The target is 5-carboxymethyl-2-hydroxymuconate Delta-isomerase from Neisseria sp. 3986, an enzyme of aromatic compound breakdown; the chain shown here may be one domain of it. Its sequence is as follows: MPHLMVEISAGLAVDETKLLADLAQALYDSGEFVLGDIKSRLYRADVSLVGTGGGGQDFIAVRLLLLAGRTDAVKQALAQAVLAVLGGLPFDCKPQYSVEVVELSPLYRKA

The site lies on two stretches of this chain. One runs from Ala26 to Glu32, a helix end that passes into a loop and carries the acidic residues Asp29 and Glu32. The other starts at the loop residue Thr71 and continues along a helix through Asp72, Ala73, Gln76, Ala77, Gln80 and Ala81. Its face is mostly small alanines, with polar glutamines between them and an acidic residue at its start.

The binder is a nanobody, a single antibody domain that reads its target mainly through three loops, CDR1, CDR2 and CDR3. Its starting sequence is: QVQLQESGGGLVQAGGSLRLSCAASGNISSINAMGWYRQAPGKEREFVAAIFGSGSTVYADSVKGRFTISRDNAKNTVYLQMNSLKPEDTAVYYCASLSPDYWGQGTQVTVSS

Predicted structure:
Amino acid sequence: MPHLMVEISAGLAVDETKLLADLAQALYDSGEFVLGDIKSRLYRADVSLVGTGGGGQDFIAVRLLLLAGRTDAVKQALAQAVLAVLGGLPFDCKPQYSVEVVELSPLYRKA
Amino acid sequence: QVQLQESGGGLVQAGGSLRLSCAASGNISSINAMGWYRQAPGKEREFVAAIFGSGSTVYADSVKGRFTISRDNAKNTVYLQMNSLKPEDTAVYYCASLSPDYWGQGTQVTVSS
């Protein structure tokens, strides 16, 4: 039951809903998750800067929060699936992409 | 139990090609995703490529465009076609199932300059 968290730089033009849908589809295609359990959200920074800001550089940072118990191999494959979606985005000036897979606490609960 | 057996490694000149095979046997009905990983001397094991049950594929940036993963479900075999090989591709290549997590013994690929 994963949480997909997407953070983007202030000025990045992207179809936000389509991005979330494409990422969720890639996670579902992995066979690791039930589609309806994938909860996605996007945050746009109010203010953002890459380095000292001289290049007009954008970024997309993704965190995938998932239950503990998966191996590093599975988590690496999931991170690469996310990166593949980001790498397919049609930008003239490519943002910097990052993906982190984070295990949820064993105290995690849902209702 | 699942057994995974890699084959197809060897010595090849830079710019050359190799095709690795990974045959799965045993209780394989539960295997969904398969992948290739590699480990160079003194380095941690790193992701190379994966193919999911859907047929979707993903690649590490360092091999994208040069390596192709494919699957023959009738033979329960996953392949890694490696083209345009570079000395930095030298490693032991491991096949793995990803859910559940099983590993082969590895096959050596050596790319000479």

Residues in both proteins are numbered sequentially along the chains shown, not by an antibody scheme. Every structure and every effect on binding described here is computed; none has been measured.

In the starting model, CDR2 covers both stretches: the binder's Phe52 packs against Asp29, Ser30 and Ala81 of the target, Ser56 hydrogen-bonds to Asp29, and Val58 rests on Gln80 and Ala81. CDR3 reaches the second stretch, where Leu98 packs on Ala73 and Asp101 on Thr71. This design is the first baseline.

The first mutant combines four edits: Ala50 to Ser, Tyr59 to Leu, Leu98 to Trp and Asp101 to Leu. In the baseline, Ala50 and Tyr59 of CDR2 only graze the target's Ala77 and Gln80, while Leu98 and Asp101 make the CDR3 contacts just described. For this variant, predicted affinity is decreased relative to the baseline, which therefore stays. The model offers no reliable placement of the new side chains. One possible reason is that Trp98 is too bulky for the space over Ala73, but the four edits cannot be separated.

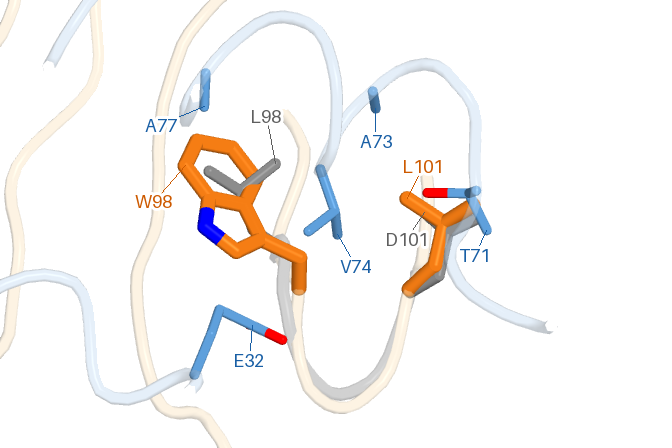
Close-up of Leu98 to Trp and Asp101 to Leu, laid onto the earlier design's pose, with old side chains in gray, new ones in orange and the target's Glu32, Thr71, Ala73, Val74 and Ala77 in blue. Only one of the repeated predictions is pictured each time, with dashes for its possible hydrogen bonds; the text counts only contacts that most of the models share.

The second mutant carries Phe52 to Met and Ser54 to Ala, both in CDR2. Phe52 packs on Asp29, Ser30 and Ala81 of the target, and Ser54 lies against Asp29. Our model estimates that the pair diminishes binding, and the baseline is kept. The interface is not confidently placed, so no new contacts can be read. The likely cost is the loss of an aromatic ring at 52, of a polar hydroxyl at 54, or of both.

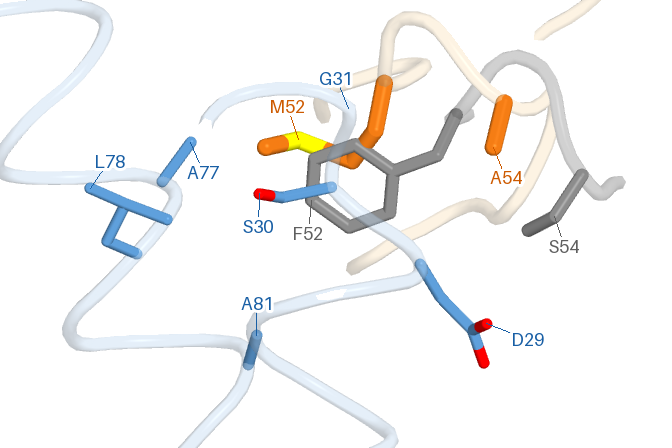
Close-up of Phe52 to Met and Ser54 to Ala beside the target's Asp29, Ser30, Gly31, Ala77, Leu78 and Ala81.

The third mutant pairs Ser30 to Gly in CDR1 with Ser56 to Tyr in CDR2. Ser30 has no lasting contact with the target, whereas Ser56 hydrogen-bonds to the target's Asp29. Scoring suggests better binding to the target, and this mutant becomes the baseline. Tyr56 now packs on Ala26, Asp29 and Ser30, and the whole pose shifts. The binder's Phe52 gains contacts with Glu32 and Ala77, and Tyr37 bonds to Gln76 in place of the backbone of Ala73; Asn32 loses its bond to the backbone of Ser30. The larger aromatic surface of Tyr56 probably outweighs the lost serine hydrogen bond, although Gly30 may contribute through the loop itself.

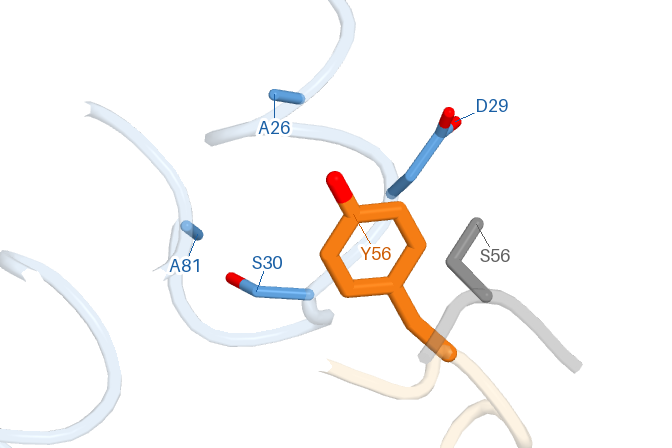
Close-up of Ser56 to Tyr beside the target's Ala26, Asp29, Ser30 and Ala81.

The fourth mutant changes Phe52 to Val and Tyr59 to Arg. In the shifted pose, Phe52 packs on the target's Ser30, Glu32, Ala77 and Leu78, bridging the two stretches, and Tyr59 brushes Gln80. With both edits in the sequence, affinity is predicted to be much lower, so the baseline is unchanged. Neither new residue has a dependable position in the model. Valine is much smaller than phenylalanine and probably cannot span the same contacts, though Arg59 may share the blame.

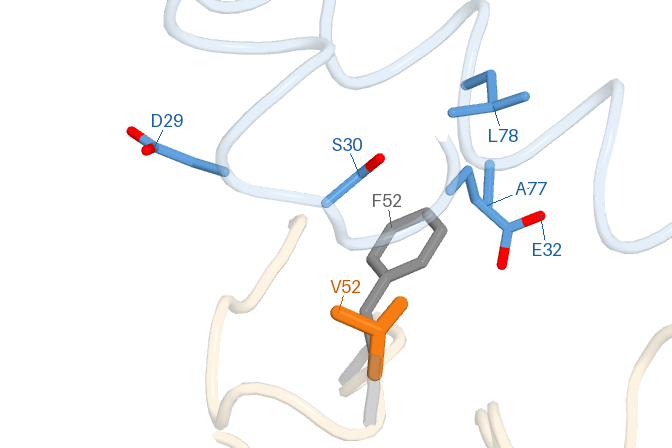
Close-up of Phe52 to Val, laid onto the earlier design's pose, beside the target's Asp29, Ser30, Glu32, Ala77 and Leu78.

The fifth mutant has Val58 to Leu in CDR2 and Ser99 to Arg in CDR3. Val58 packs on Gln80 and Ala81 of the target, and Ser99 lightly meets Thr71 and Val74. For this variant, affinity is computed to be greatly decreased relative to the baseline, which remains in place. The model cannot settle the mutant against the site. Both replacements are larger than the residues they displace, so crowding is a plausible cause at either position.

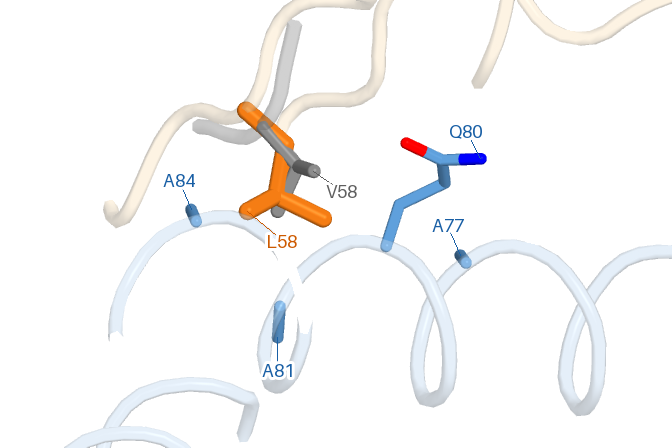
Close-up of Val58 to Leu beside the target's Ala77, Gln80, Ala81 and Ala84.

The sixth mutant changes two neighbours in CDR3, Ser99 to Asn and Pro100 to Phe. Ser99 makes its light contact with Thr71 and Val74 of the target, and Pro100 has no stable contact. Our model estimates that these edits strongly boost binding, and they are carried forward. The contacts hardly account for so large a gain: Asn99 touches the same two residues as lightly as serine did, Phe100 only grazes Thr71, and the binder's Asp101 loses its packing on Thr71. An effect on the shape of the loop is possible but is not shown by the contacts.

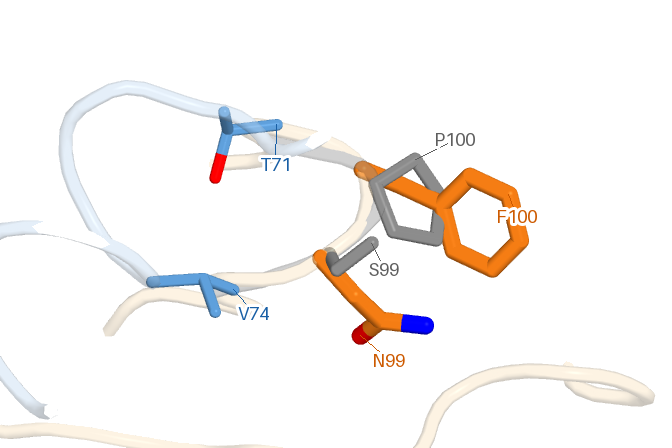
Close-up of Ser99 to Asn and Pro100 to Phe beside the target's Thr71 and Val74.

The seventh mutant introduces Val58 to Pro and Asp101 to Glu. Val58 still packs on the target's Gln80 and Ala81, and Asp101 makes only slight contact with Thr71. Scoring suggests far poorer binding to the target, and the baseline holds. No trustworthy interface emerges. Proline restricts the backbone, which may disturb this strand of CDR2; the accompanying edit keeps the negative charge and adds only length.

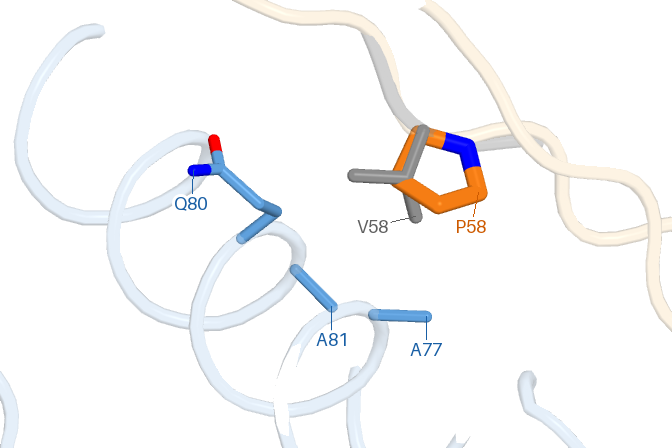
Close-up of Val58 to Pro, laid onto the earlier design's pose, beside the target's Ala77, Gln80 and Ala81.

The eighth mutant combines Tyr56 to Asp with Asn99 to Ser, the latter restoring the starting residue. Tyr56 packs on Ala26, Asp29 and Ser30 of the target, and Asn99 lightly touches Thr71 and Val74. Once both edits are present, affinity is expected to be far lower, and neither is retained. The model loses confidence in the binding pose. Asp56 gives up the aromatic surface and brings a negative charge towards the target's Asp29, which is likely unfavourable, but the contribution of Ser99 is not isolated.

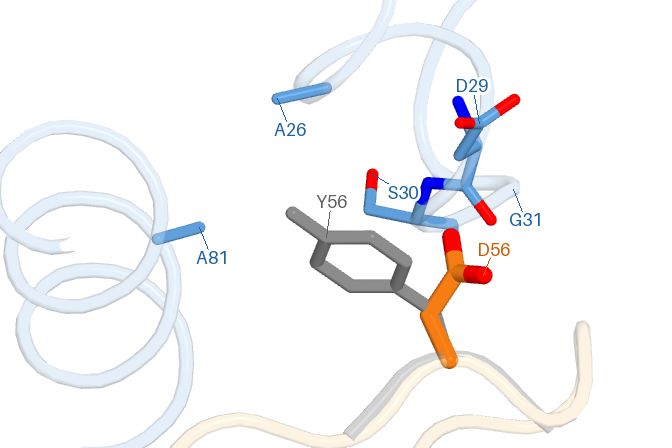
Close-up of Tyr56 to Asp, laid onto the earlier design's pose, beside the target's Ala26, Asp29, Ser30, Gly31 and Ala81.

The ninth mutant carries Ser54 to Asp, Tyr56 to Phe, Leu98 to Pro and Asp101 to Tyr. In the baseline, Ser54 hydrogen-bonds to the backbone of the target's Asp29 and Ser30, and Tyr56 packs beside it. Leu98 packs on Ala73 and Val74 while its own backbone bonds to Thr71, and Asp101 grazes Thr71. Predicted affinity for this variant is greatly decreased relative to the baseline, which stands. None of the four new residues is placed with confidence. Asp54 would set like charges near each other at Asp29, one likely penalty among several possible ones.

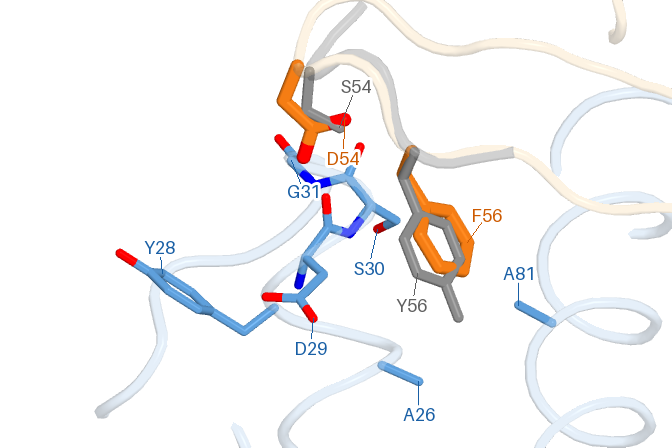
Close-up of Ser54 to Asp and Tyr56 to Phe, laid onto the earlier design's pose, beside the target's Ala26, Tyr28, Asp29, Ser30, Gly31 and Ala81.

The tenth mutant has two CDR2 edits, Tyr56 to Phe and Val58 to Phe. Tyr56 packs on the target's Ala26, Asp29 and Ser30, and Val58 on Gln80 and Ala81. Our model estimates that the pair severely diminishes binding, so the baseline does not change. The new rings have no well-defined resting place. Phe58 is much larger than valine and may crowd the helix. Phe56 lacks only the tyrosine hydroxyl, for which the baseline shows no hydrogen bond to the target, so its share remains unclear.

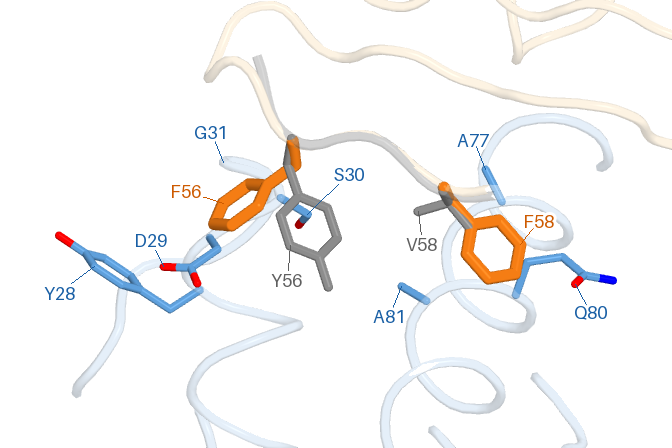
Close-up of Tyr56 to Phe and Val58 to Phe, laid onto the earlier design's pose, beside the target's Tyr28, Asp29, Ser30, Gly31, Ala77, Gln80 and Ala81.

The eleventh mutant changes Ser54 to Thr and Asp101 to Leu. Ser54 bonds through its side chain to the backbone of Asp29 and Ser30 on the target, and Asp101 only skims Thr71. Scoring suggests better binding to the target, and both edits enter the baseline. Thr54 keeps the bond to the backbone of Asp29 and packs on Ser30; Leu101 touches Thr71 as lightly as before. Elsewhere, Val58 gains Ala77 and Leu98 loses Val74. Threonine retains the hydroxyl and adds a methyl group, which plausibly helps, though Leu101 comes with it.

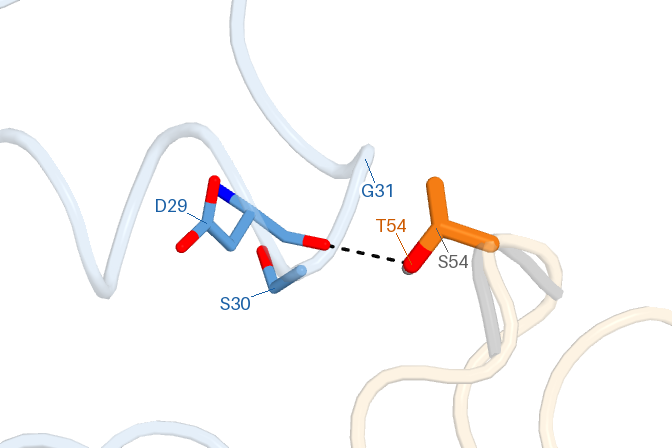
Close-up of Ser54 to Thr beside the target's Asp29, Ser30 and Gly31.

The twelfth mutant brings together Thr54 to Asn, Tyr59 to Leu, Leu98 to Glu and Leu101 to Glu. Thr54 holds the backbone of the target's Asp29 and packs on Ser30, Tyr59 and Leu101 barely reach Gln80 and Thr71, and Leu98 packs on Ala73 with a backbone bond to Thr71. With these four edits in the sequence, affinity is predicted to be higher, and the mutant becomes the baseline. Asn54 keeps the bond to the backbone of Asp29. Glu98 packs on Thr71, and its backbone pairs with that of Asp72 and Ala73. Leu59 and Glu101 make no lasting contact.

Around them, the binder's Ala33 gains Ala73 and Val74, and Tyr37 packs on Gln76 instead of hydrogen-bonding to it, while Phe47 loses Gln76 and Tyr56 loses Ala26. A polar side chain at 98 probably suits the exposed, polar Thr71, but no single edit can claim the gain.

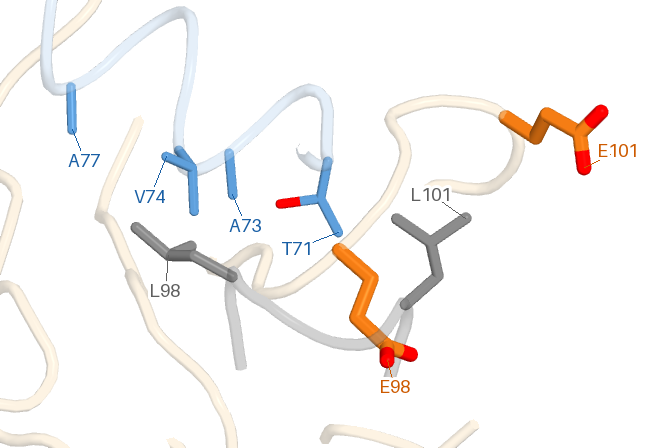
Close-up of Leu98 to Glu and Leu101 to Glu beside the target's Thr71, Ala73, Val74 and Ala77.

The thirteenth mutant contains Asn54 to Arg, Val58 to Ala, Glu98 to Ala and Phe100 to Leu. Asn54, Val58 and Glu98 hold the contacts already described. Phe100 is now well engaged, packing on the target's Asp72, Ala73 and Gln76 while its backbone bonds to Asp72. For this variant, modelled affinity is greatly decreased relative to the baseline, which is retained. The mutant has no firmly predicted interface. Three of the four edits shorten or shrink a side chain that packs on the target, so lost surface is a likely cause.

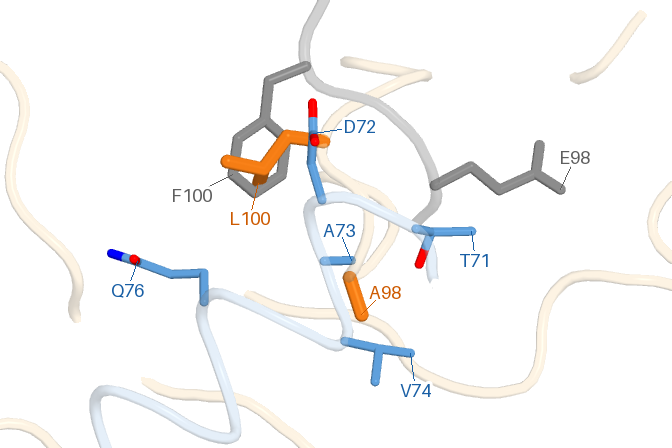
Close-up of Glu98 to Ala and Phe100 to Leu, laid onto the earlier design's pose, beside the target's Thr71, Asp72, Ala73, Val74 and Gln76.

The fourteenth mutant pairs Asn32 to Val in CDR1 with Phe100 to Gly in CDR3. Asn32 slightly touches Glu32 and Val74 of the target, and Phe100 packs on Asp72, Ala73 and Gln76. Our model estimates that the two edits strongly diminish binding, and the baseline persists. The pose is no longer credible. Glycine removes the entire aromatic side chain, probably the heavier loss given how little Asn32 touches.

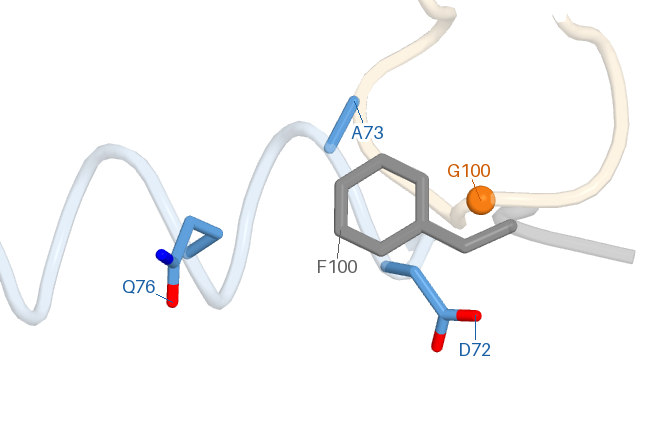
Close-up of Phe100 to Gly, laid onto the earlier design's pose, beside the target's Asp72, Ala73 and Gln76.

The fifteenth mutant combines Val58 to Gln, Ser97 to Phe, Glu98 to Gln and Asn99 to His. Ser97 lightly touches the target's Ala73. Asn99 packs on Asp72 and hydrogen-bonds to its backbone, while Val58 and Glu98 keep their contacts with Gln80 and Ala81 and with Thr71. Scoring suggests much poorer binding to the target, and none of the edits is kept. The model reaches no clear arrangement. Three adjacent CDR3 residues change together, and Phe97 is far larger than serine, so crowding is possible but not isolated.

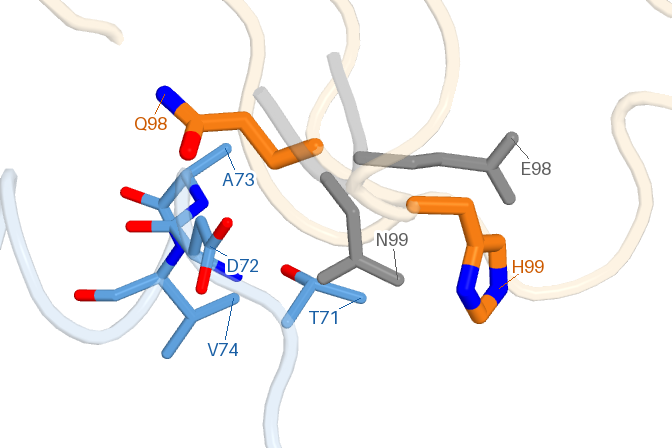
Close-up of Glu98 to Gln and Asn99 to His, laid onto the earlier design's pose, beside the target's Thr71, Asp72, Ala73 and Val74.

The sixteenth mutant has Asn32 to Ile and Phe100 to Lys. Asn32 makes slight contact with the target's Glu32 and Val74, and Phe100 provides its packing on Asp72, Ala73 and Gln76. Once both edits are in place, affinity is predicted to be far lower, and the baseline stays. Again the binding mode is uncertain. Lysine could in principle attract Asp72, but it lacks the aromatic surface of phenylalanine, and its charge evidently does not compensate in the model.

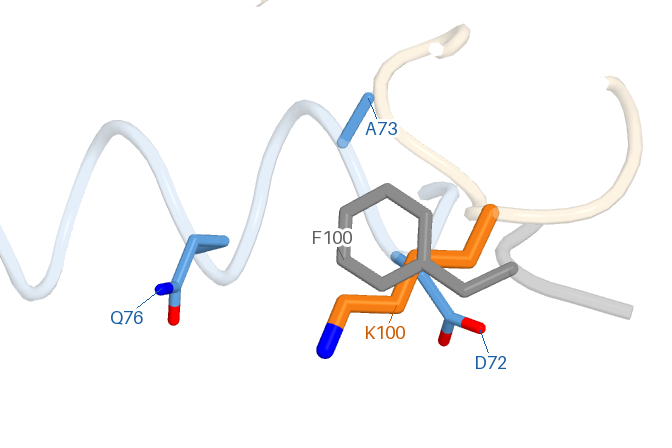
Close-up of Phe100 to Lys, laid onto the earlier design's pose, beside the target's Asp72, Ala73 and Gln76.

The seventeenth mutant carries Asn54 to His, Tyr56 to Ser, Glu98 to Tyr and Asn99 to Arg. Asn54 and Asn99 hydrogen-bond to the backbone of the target's Asp29 and Asp72 respectively, Tyr56 packs on Asp29 and Ser30, and Glu98 on Thr71. Relative to the baseline, this variant's computed affinity is greatly decreased, and nothing is carried forward. No part of the altered interface is confidently resolved. Ser56 gives up the aromatic packing, and Tyr98 and Arg99 add bulk in CDR3; any of these may contribute.

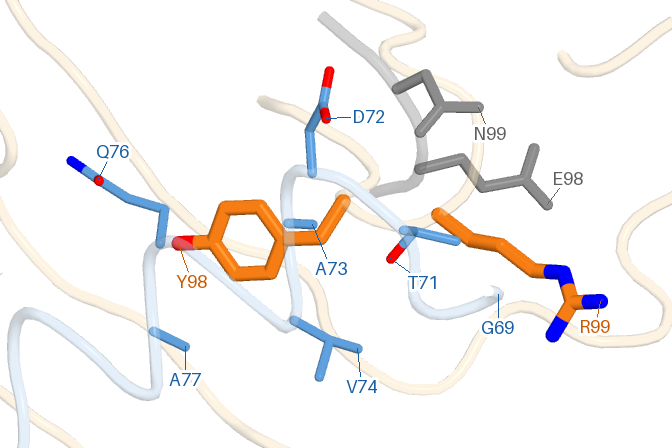
Close-up of Glu98 to Tyr and Asn99 to Arg, laid onto the earlier design's pose, beside the target's Gly69, Thr71, Asp72, Ala73, Val74, Gln76 and Ala77.

The eighteenth mutant changes Ala33 to Val in CDR1 and Val58 to Asp in CDR2. Ala33 packs on Ala73 and Val74 of the target, and Val58 on Gln80 and Ala81. Our model estimates that this pair severely diminishes binding, leaving the baseline as it is. The new residues cannot be located reliably. Asp58 puts a charge where a nonpolar side chain meets Ala81, a probable penalty, while Val33 may add crowding.

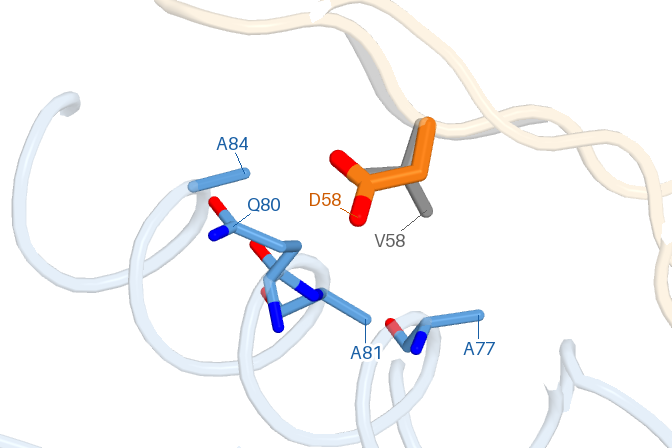
Close-up of Val58 to Asp, laid onto the earlier design's pose, beside the target's Ala77, Gln80, Ala81 and Ala84.

The overall best design is therefore the twelfth mutant, which is predicted to bind far better than the start and whose interface is modelled with confidence. Its sequence is: QVQLQESGGGLVQAGGSLRLSCAASGNISGINAMGWYRQAPGKEREFVAAIFGNGYTVLADSVKGRFTISRDNAKNTVYLQMNSLKPEDTAVYYCASENFEYWGQGTQVTVSS

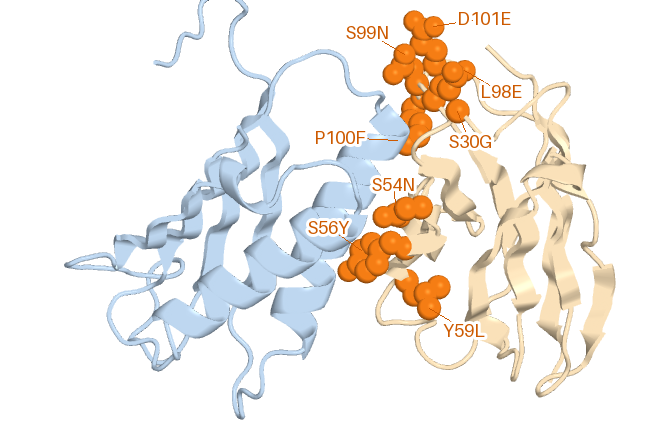
The whole final complex, with the target in pale blue, the binder in pale orange and the side chains that differ from the start shown as orange spheres.

Taken together, the predictions favor a binder that lays aromatic and small nonpolar side chains over the alanine-rich helix and uses compact polar ones at its edges. In CDR2, position 52 appears to need the phenylalanine that spans both stretches, since methionine and valine both accompany losses. Position 56 favors tyrosine over serine, aspartate and phenylalanine, although the contacts do not explain the preference over phenylalanine. Position 58 favors valine: leucine, phenylalanine, proline, alanine, glutamine and aspartate all occur in much weaker mutants. Position 54 favors a small, uncharged polar residue that can hold the backbone of Asp29; serine, threonine and asparagine serve, whereas alanine, aspartate, arginine and histidine appear only in losing combinations.

In CDR3, the final model relies on phenylalanine at 100, and leucine, glycine and lysine there all coincide with large losses. Asparagine at 99 reaches the backbone of Asp72, and no replacement tried for it is favored. Glutamate at 98 is accepted beside Thr71, while positions 59 and 101 touch little and tolerate change in some combinations. What to avoid is added bulk against the alanines, negative charge beside Asp29, and loss of the aromatic side chains at 52, 56 and 100. Because every mutant combines at least two edits, these remain preferences of the model at each position, not isolated effects.